Researcher: The target is an anti-sigma factor antagonist from Streptomycetaceae: MREDVTVTDPLFQVSTTLDGDVPGLWLVGELDLDGTAKLRAALDDCFARPSDCVVLNLWGLRFCDCAGLNVLLEAKVTADRIGTELCVEGARAQVARLLALTGADEVFADSVQRLPPRTL

The starting binder is a nanobody, numbered sequentially along its chain: QVKLQESGGGLVQPGESLTLSCAVSVRLSSVLEMGWYRQAPGKQREMVASIDIFDYTDYLDSVKGRFTVSRDNTKNTVKLQMNSLKPEDTAIYYCNAHSRERRRPREYWGQGTQVTVSS

A model of the two together, with the target as the first chain:
Amino acid sequence: MREDVTVTDPLFQVSTTLDGDVPGLWLVGELDLDGTAKLRAALDDCFARPSDCVVLNLWGLRFCDCAGLNVLLEAKVTADRIGTELCVEGARAQVARLLALTGADEVFADSVQRLPPRTL
Amino acid sequence: QVKLQESGGGLVQPGESLTLSCAVSVRLSSVLEMGWYRQAPGKQREMVASIDIFDYTDYLDSVKGRFTVSRDNTKNTVKLQMNSLKPEDTAIYYCNAHSRERRRPREYWGQGTQVTVSS
């Protein structure tokens, strides 16, 4: 008898943190077409509250395909339009390789330039 | 803020088994990834096994099929079952956790537990 309890753990999770007033979105698992609606909803909610900076952390993201990448690029376009700095951090392995191969890593490179200045 | 405590190390003969355990001070669901690392004398620390919140696992090639990492969310523990131990597995084994922080995950380490496989 099969003990398939139909525990279908989501393969993709988005969670939100706040460090002071800076929201952080943490992507964990595999981001493909099935996860894009969840990610868009989280981004929409995040961008609805004005902020100078949003951190999008990809360290826990094990896999991303072109559908996932498109949502990340859409987020950058939206952030630029509304005047919010989008800081994309922590990509590893396959995800880092995807960003490098597509040139998206350069699209997100400005996140370092948005660090607070030292002369305050 | 995350505290890790390893246990279960010891001295064994080749071919025997050991189970390492790591007690974690926070809920495992709040930790992005747990792992086991080892360091033999004179060598660099290396990843042995990792497990994430979806129970996705990765292993060092030389331990695949012999070692199994698992987690128990109700006991807040992560275990490493080590079967068919070899003298080359002799090392200090460390539990490791990556937790969500502002921009990068924060890394936490246990104190380590000695595993010795006699030759």

How does it sit?

Modeller: These structures and outcomes are predictions and may not reflect real binding. The binder covers a set of target strands and their adjoining loops. L32 in CDR1 and P105 in CDR3 rest against the target's W26 and W59. CDR2 covers the target's Q13 and V28, with D52 forming a salt bridge to its R62. Each variant is compared with the parent, the best design so far.

Researcher: Are I53Y, R103K and P105F together expected to increase affinity?

Modeller: No, a large decrease is expected. In the parent, I53 touches the target's Q13 and V28, R103 pairs with its E89, and P105 meets its tryptophans. The variant cannot be placed reliably. Larger aromatic rings may crowd the interface, but no single substitution can be blamed.

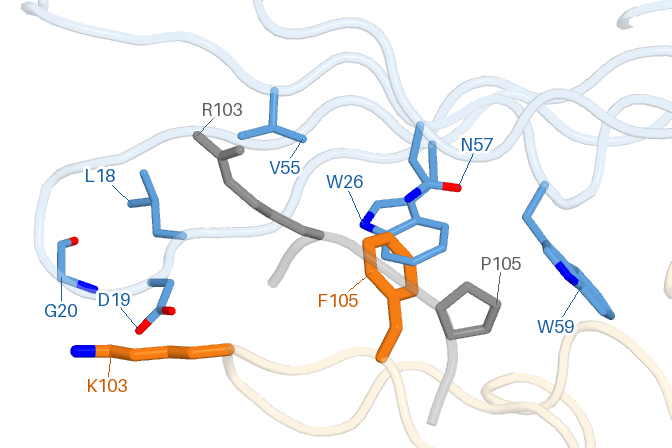
R103K and P105F overlaid on the parent's pose near target W26, N57 and W59, with old side chains gray, new ones orange and target residues blue. Each close-up shows one of several predicted models, with close polar atoms joined by dashes; the description keeps to bonds found in a majority of the models.

Researcher: Would R100P make a stronger or weaker binder?

Modeller: Much stronger, as predicted, and it becomes the parent. This CDR3 position gives up a hydrogen bond to the target's S15 but stays against W26. Proline may stiffen the loop in a useful shape while offering the tryptophan a compact nonpolar surface.

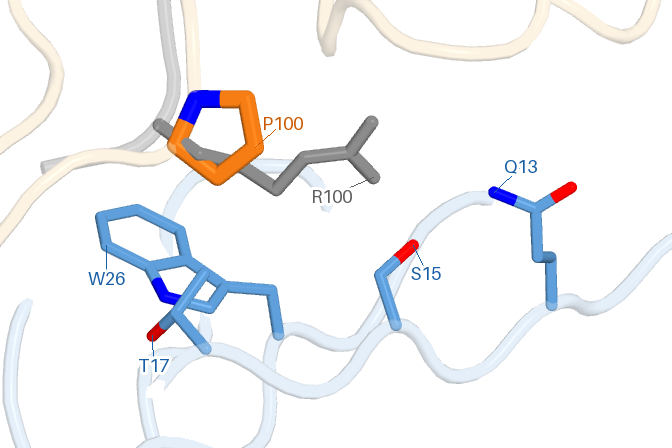
R100P beside target S15, T17 and W26.

Researcher: How do E33V, E101V and P105V compare with this parent?

Modeller: They probably underperform it by a wide margin. E33 in CDR1 touches the target's W59 and pairs with R62, while E101 in CDR3 only grazes the surface. No dependable pose emerges. Losing the charge pair or the ring of P105 could be responsible.

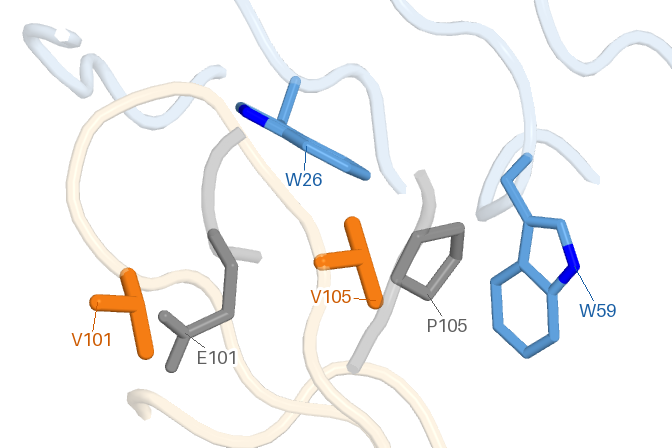
P105V and E101V overlaid on the parent's pose near target W26 and W59.

Researcher: Are F54T, R102L and R103Y neutral for binding?

Modeller: No, they are predicted to be beneficial, and all carry forward. In CDR2, T54 keeps phenylalanine's contacts with the target's L11, F12, Q13 and V28, losing G29. In CDR3, L102 still touches the target's D19, and Y103 keeps the backbone hydrogen bond to N57. The salt bridges to D19 and E89 disappear, so they seem dispensable, though the credit belongs to the whole set.

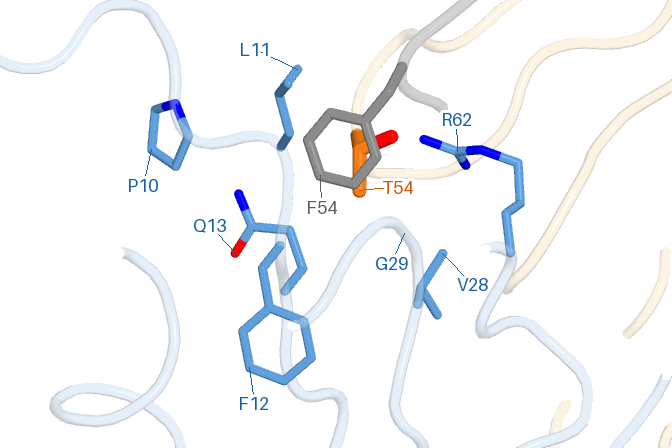
F54T beside target L11, F12, Q13 and V28.

Researcher: Should L32P, P100F and Y103F raise affinity?

Modeller: No, a steep fall is expected. The parent's L32 and P100 both lean on the target's W26, and Y103 on its V55. The variant's placement is uncertain. Proline could distort CDR1, and phenylalanine at 100 could be too bulky or leave CDR3 too flexible.

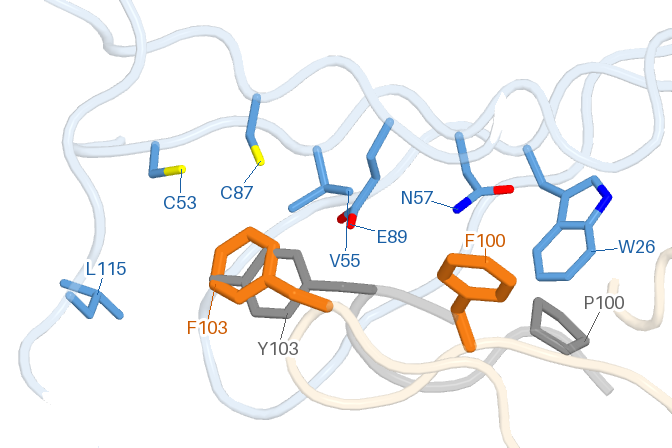
Y103F and P100F near target W26, V55 and N57.

Researcher: Would you call S29G, Y56G and R104F stronger or weaker?

Modeller: Weaker, in the prediction. S29 in CDR1 and position 104 in CDR3 have only glancing contacts. The clearest loss is in CDR2, where Y56 lies against the target's R62 and glycine hardly reaches it. Aromatic rings pair well with arginine, so that may explain the drop.

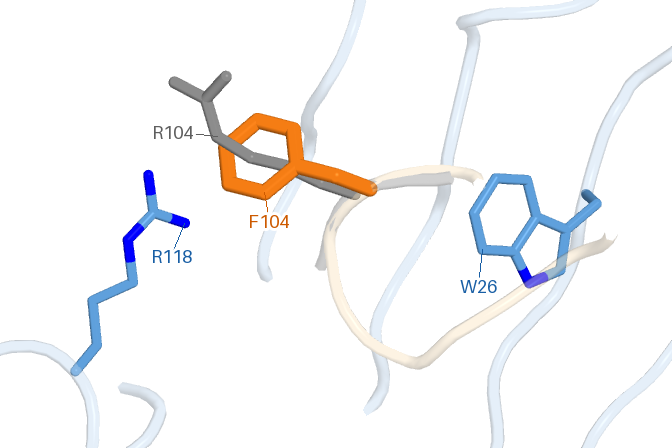
R104F near target W26 and R118.

Researcher: How does V31I measure up?

Modeller: It probably matches the parent, which stays. Neither side chain at this CDR1 position makes lasting contact with the target.

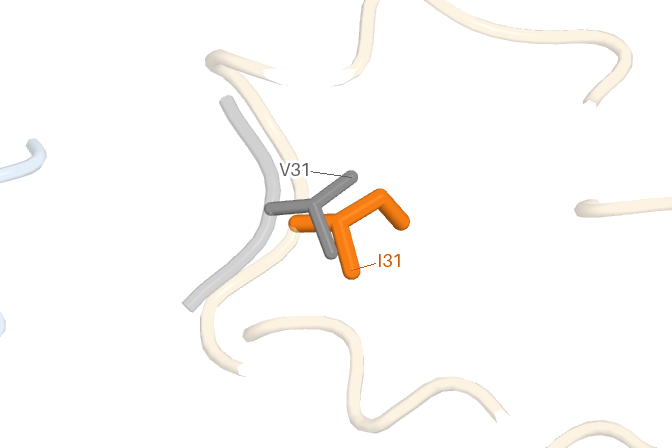
V31I, with no target residue close enough to be drawn.

Researcher: Is the combination of D52N, T54I and Y56M neutral?

Modeller: No, it is predicted to be very detrimental. N52 still touches the target's V28 but loses the salt bridge to R62. I54 keeps threonine's neighbours, and M56 extends to the target's G29 and E30. Removing the charge at 52 is a plausible cause, even though the binder's E33 now pairs with R62.

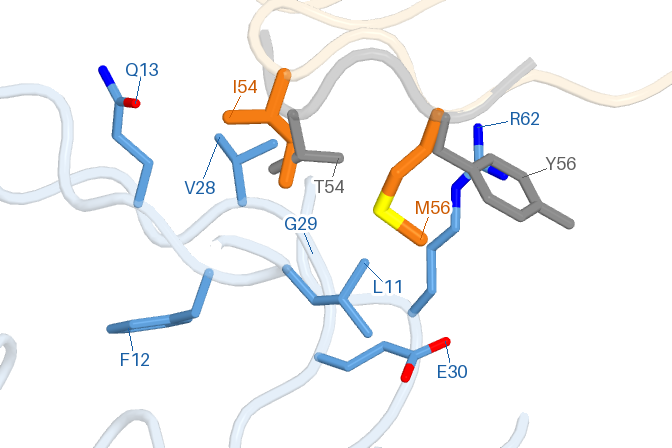
T54I and Y56M near target Q13, V28, E30 and R62.

Researcher: Are Y56F, H98L and L102G expected to improve affinity?

Modeller: No, a decrease is expected. F56 still meets the target's R62, and L98 in CDR3 replaces histidine against W59. However, G102 only brushes the target's D19, and the binder's L32 and E33 lose contact with W59. Thinner packing at either site could account for it.

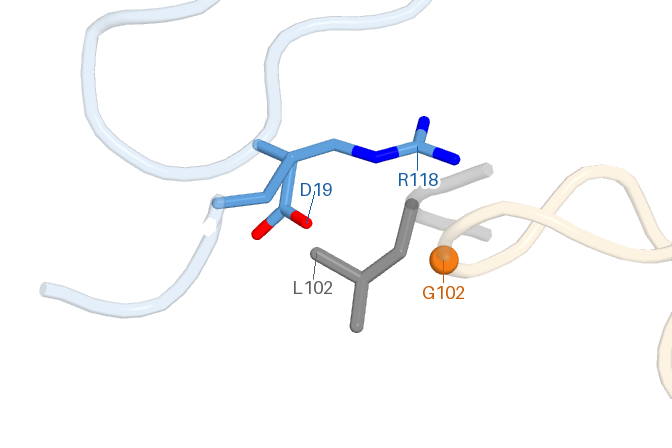
L102G near target D19 and R118.

Researcher: Would P105D alone strengthen or weaken binding?

Modeller: Weaken it greatly, by prediction. Proline sits against the target's W26 and W59, whereas aspartate holds no stable contact. The binder's R104 also ends up near the target's R118, a like charge. The tryptophans apparently favor a nonpolar ring over a carboxylate, which is costly to bury.

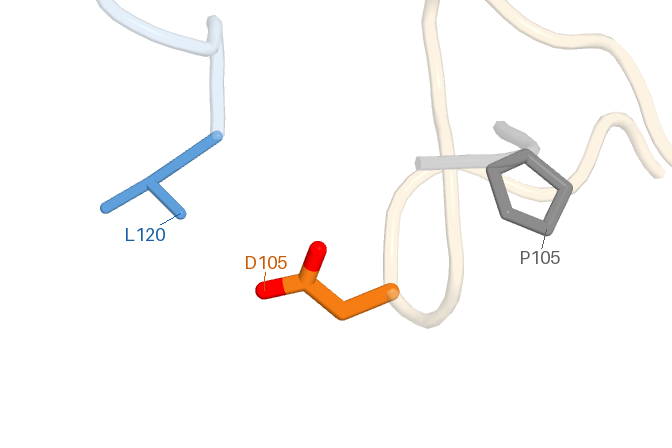
P105D near target L120, with the parent overlaid on the new pose.

Researcher: How do Y56I, Y103W and R104K fare against the parent?

Modeller: They probably underperform it. I56 still touches the target's R62 and adds G29 and E30. W103 trades the target's V55 for C87, E89, L115 and R118, while K104 remains peripheral. Broader contact does not explain a decline, though losing the aromatic ring at 56 might.

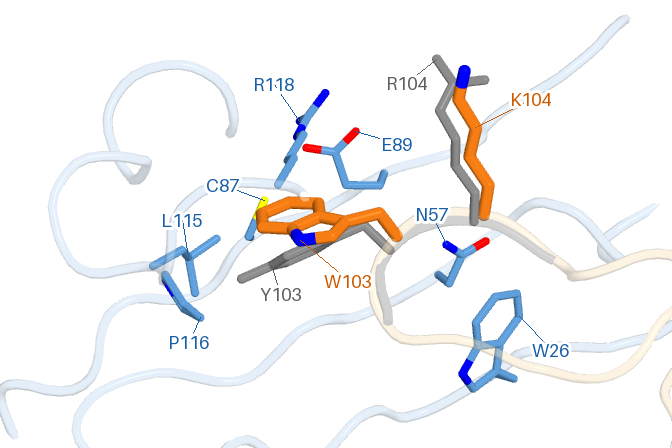
Y103W and R104K near target N57, E89, L115 and R118.

Researcher: Do T54S, P100V and E101L leave binding unchanged?

Modeller: No, they look highly detrimental in the prediction, with no trustworthy pose. Serine lacks the methyl group that T54 can offer the patch around the target's V28, and valine lacks the backbone constraint of P100 beside W26. E101 has little contact to lose. Their effects cannot be separated.

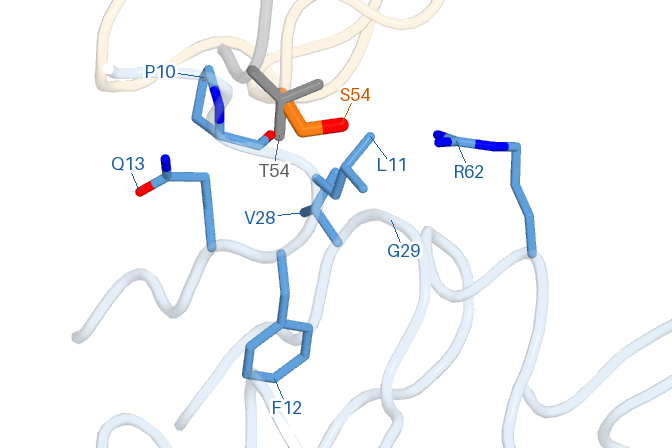
T54S near target L11, F12, Q13 and V28.

Researcher: Is higher affinity expected from Y56G, H98Y and P105Y?

Modeller: No, much lower affinity is expected, and the binder finds no clear placement. Glycine removes the ring beside the target's R62. H98 and P105 both adjoin its W59, where a pair of tyrosines may not fit.

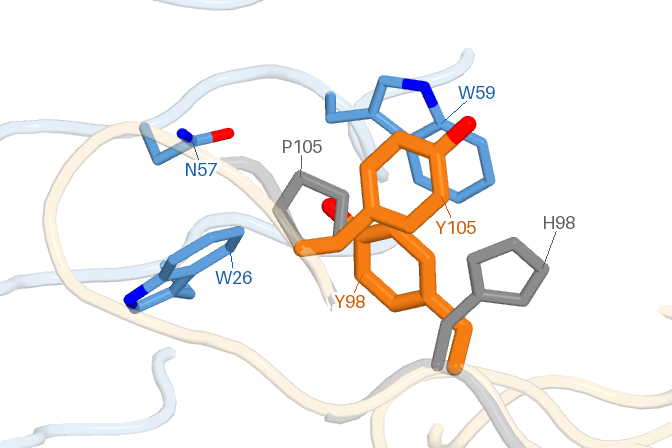
P105Y and H98Y near target W26, N57 and W59.

Researcher: Would Y103W by itself be stronger or weaker?

Modeller: Neither; it is modelled as comparable, so tyrosine stays. The backbone hydrogen bond to the target's N57 persists as the side chain shifts from V55 toward L115, P116 and R118. This suggests that the earlier decline with Y103W involved Y56I or R104K.

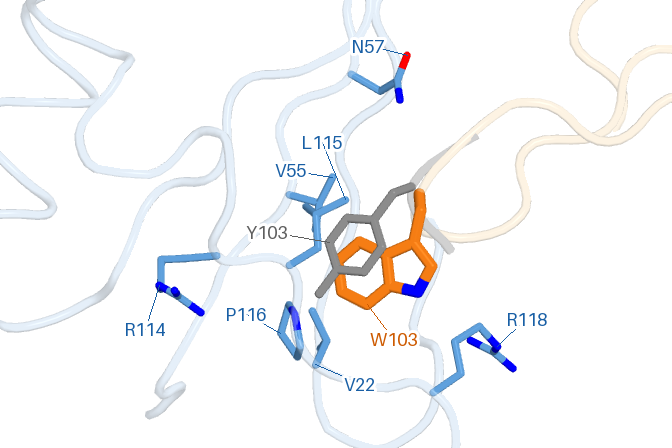
Y103W near target V55, N57, L115, P116 and R118.

Researcher: How does R104H compare?

Modeller: It probably matches the parent and is not kept. Both side chains only skim the target's W26 and N57, so arginine's charge seems to add little.

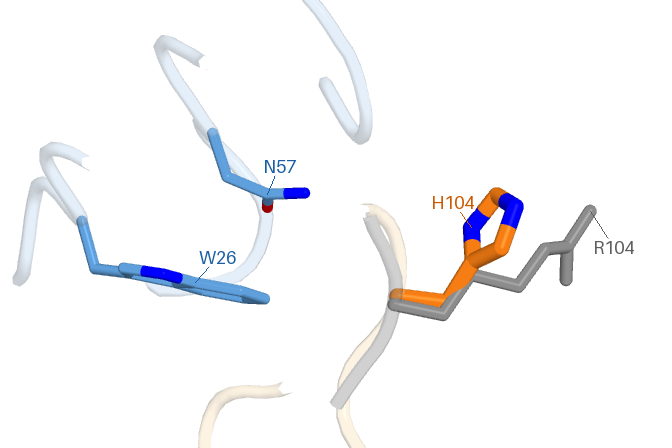
R104H near target W26 and N57.

Researcher: Are I53L, H98K and E101S neutral?

Modeller: No, they are predicted to be beneficial, and all are kept. L53 retains the target's Q13 and V28, and K98 stays against W59, an aromatic surface that can suit lysine's chain and charge. Where glutamate only grazed the target's W26, S101 makes a backbone hydrogen bond to it. The binder's L102 also reaches V22 and P116 on the target. Any of these could contribute.

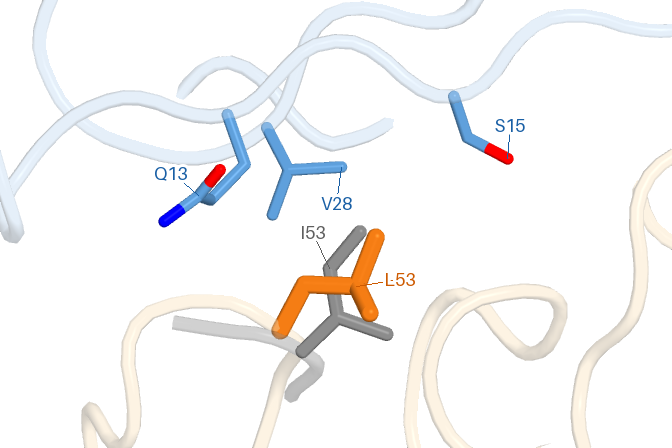
I53L beside target Q13, S15 and V28.

Researcher: Is L32T expected to increase affinity?

Modeller: No, a large decrease is expected. Leucine spans the target's W26 and W59, while threonine keeps W26 and gains V28 but loses W59. A shorter, more polar side chain seems unable to bridge the tryptophans.

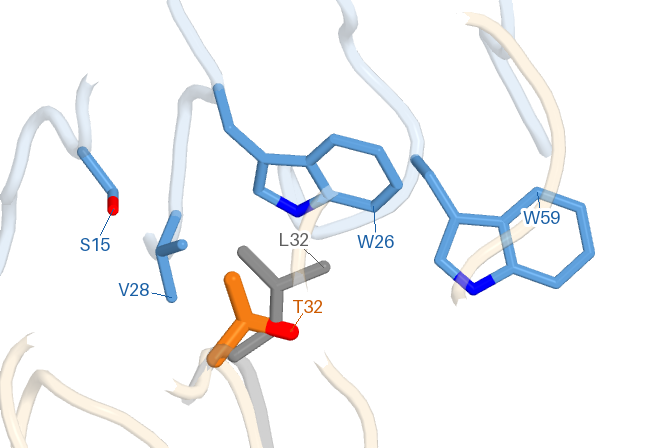
L32T beside target W26, V28 and W59.

Researcher: Which design comes out best?

Modeller: The one carrying I53L, F54T, H98K, R100P, E101S, R102L and R103Y. It has a confidently modelled interface and is predicted to bind far better than the start: QVKLQESGGGLVQPGESLTLSCAVSVRLSSVLEMGWYRQAPGKQREMVASIDLTDYTDYLDSVKGRFTVSRDNTKNTVKLQMNSLKPEDTAIYYCNAKSPSLYRPREYWGQGTQVTVSS

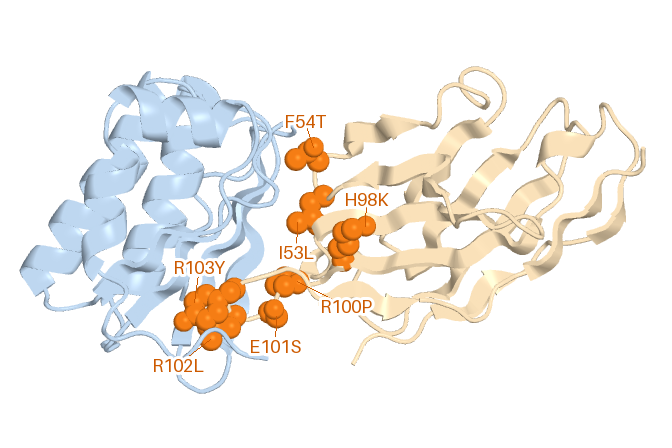
The final complex, with the target pale blue, the binder pale orange and the side chains that differ from the start as orange spheres.

Researcher: What does this target want from a binder?

Modeller: The predictions favor nonpolar packing around its W26 and W59. The clearest evidence, from single substitutions, supports leucine at binder position 32 and proline at 100 and 105. K98 against the target's W59 and S101 bonded to its W26 complete that region.

Combined substitutions give less certain support to an acidic D52 and a tyrosine at 56 beside the target's R62, and to L53 and T54 over its Q13 and V28. At the other end, the predictions favor L102 near the target's D19 and V22, and tyrosine or tryptophan at 103 with a backbone bond to N57. The starting salt bridges there appear unnecessary, and binder positions 31 and 104 tolerate some change.

They argue against a short polar residue at 32 or an acid at 105 and, more tentatively, against replacing either proline with something bulkier or stripping the side chains at 56 and 102.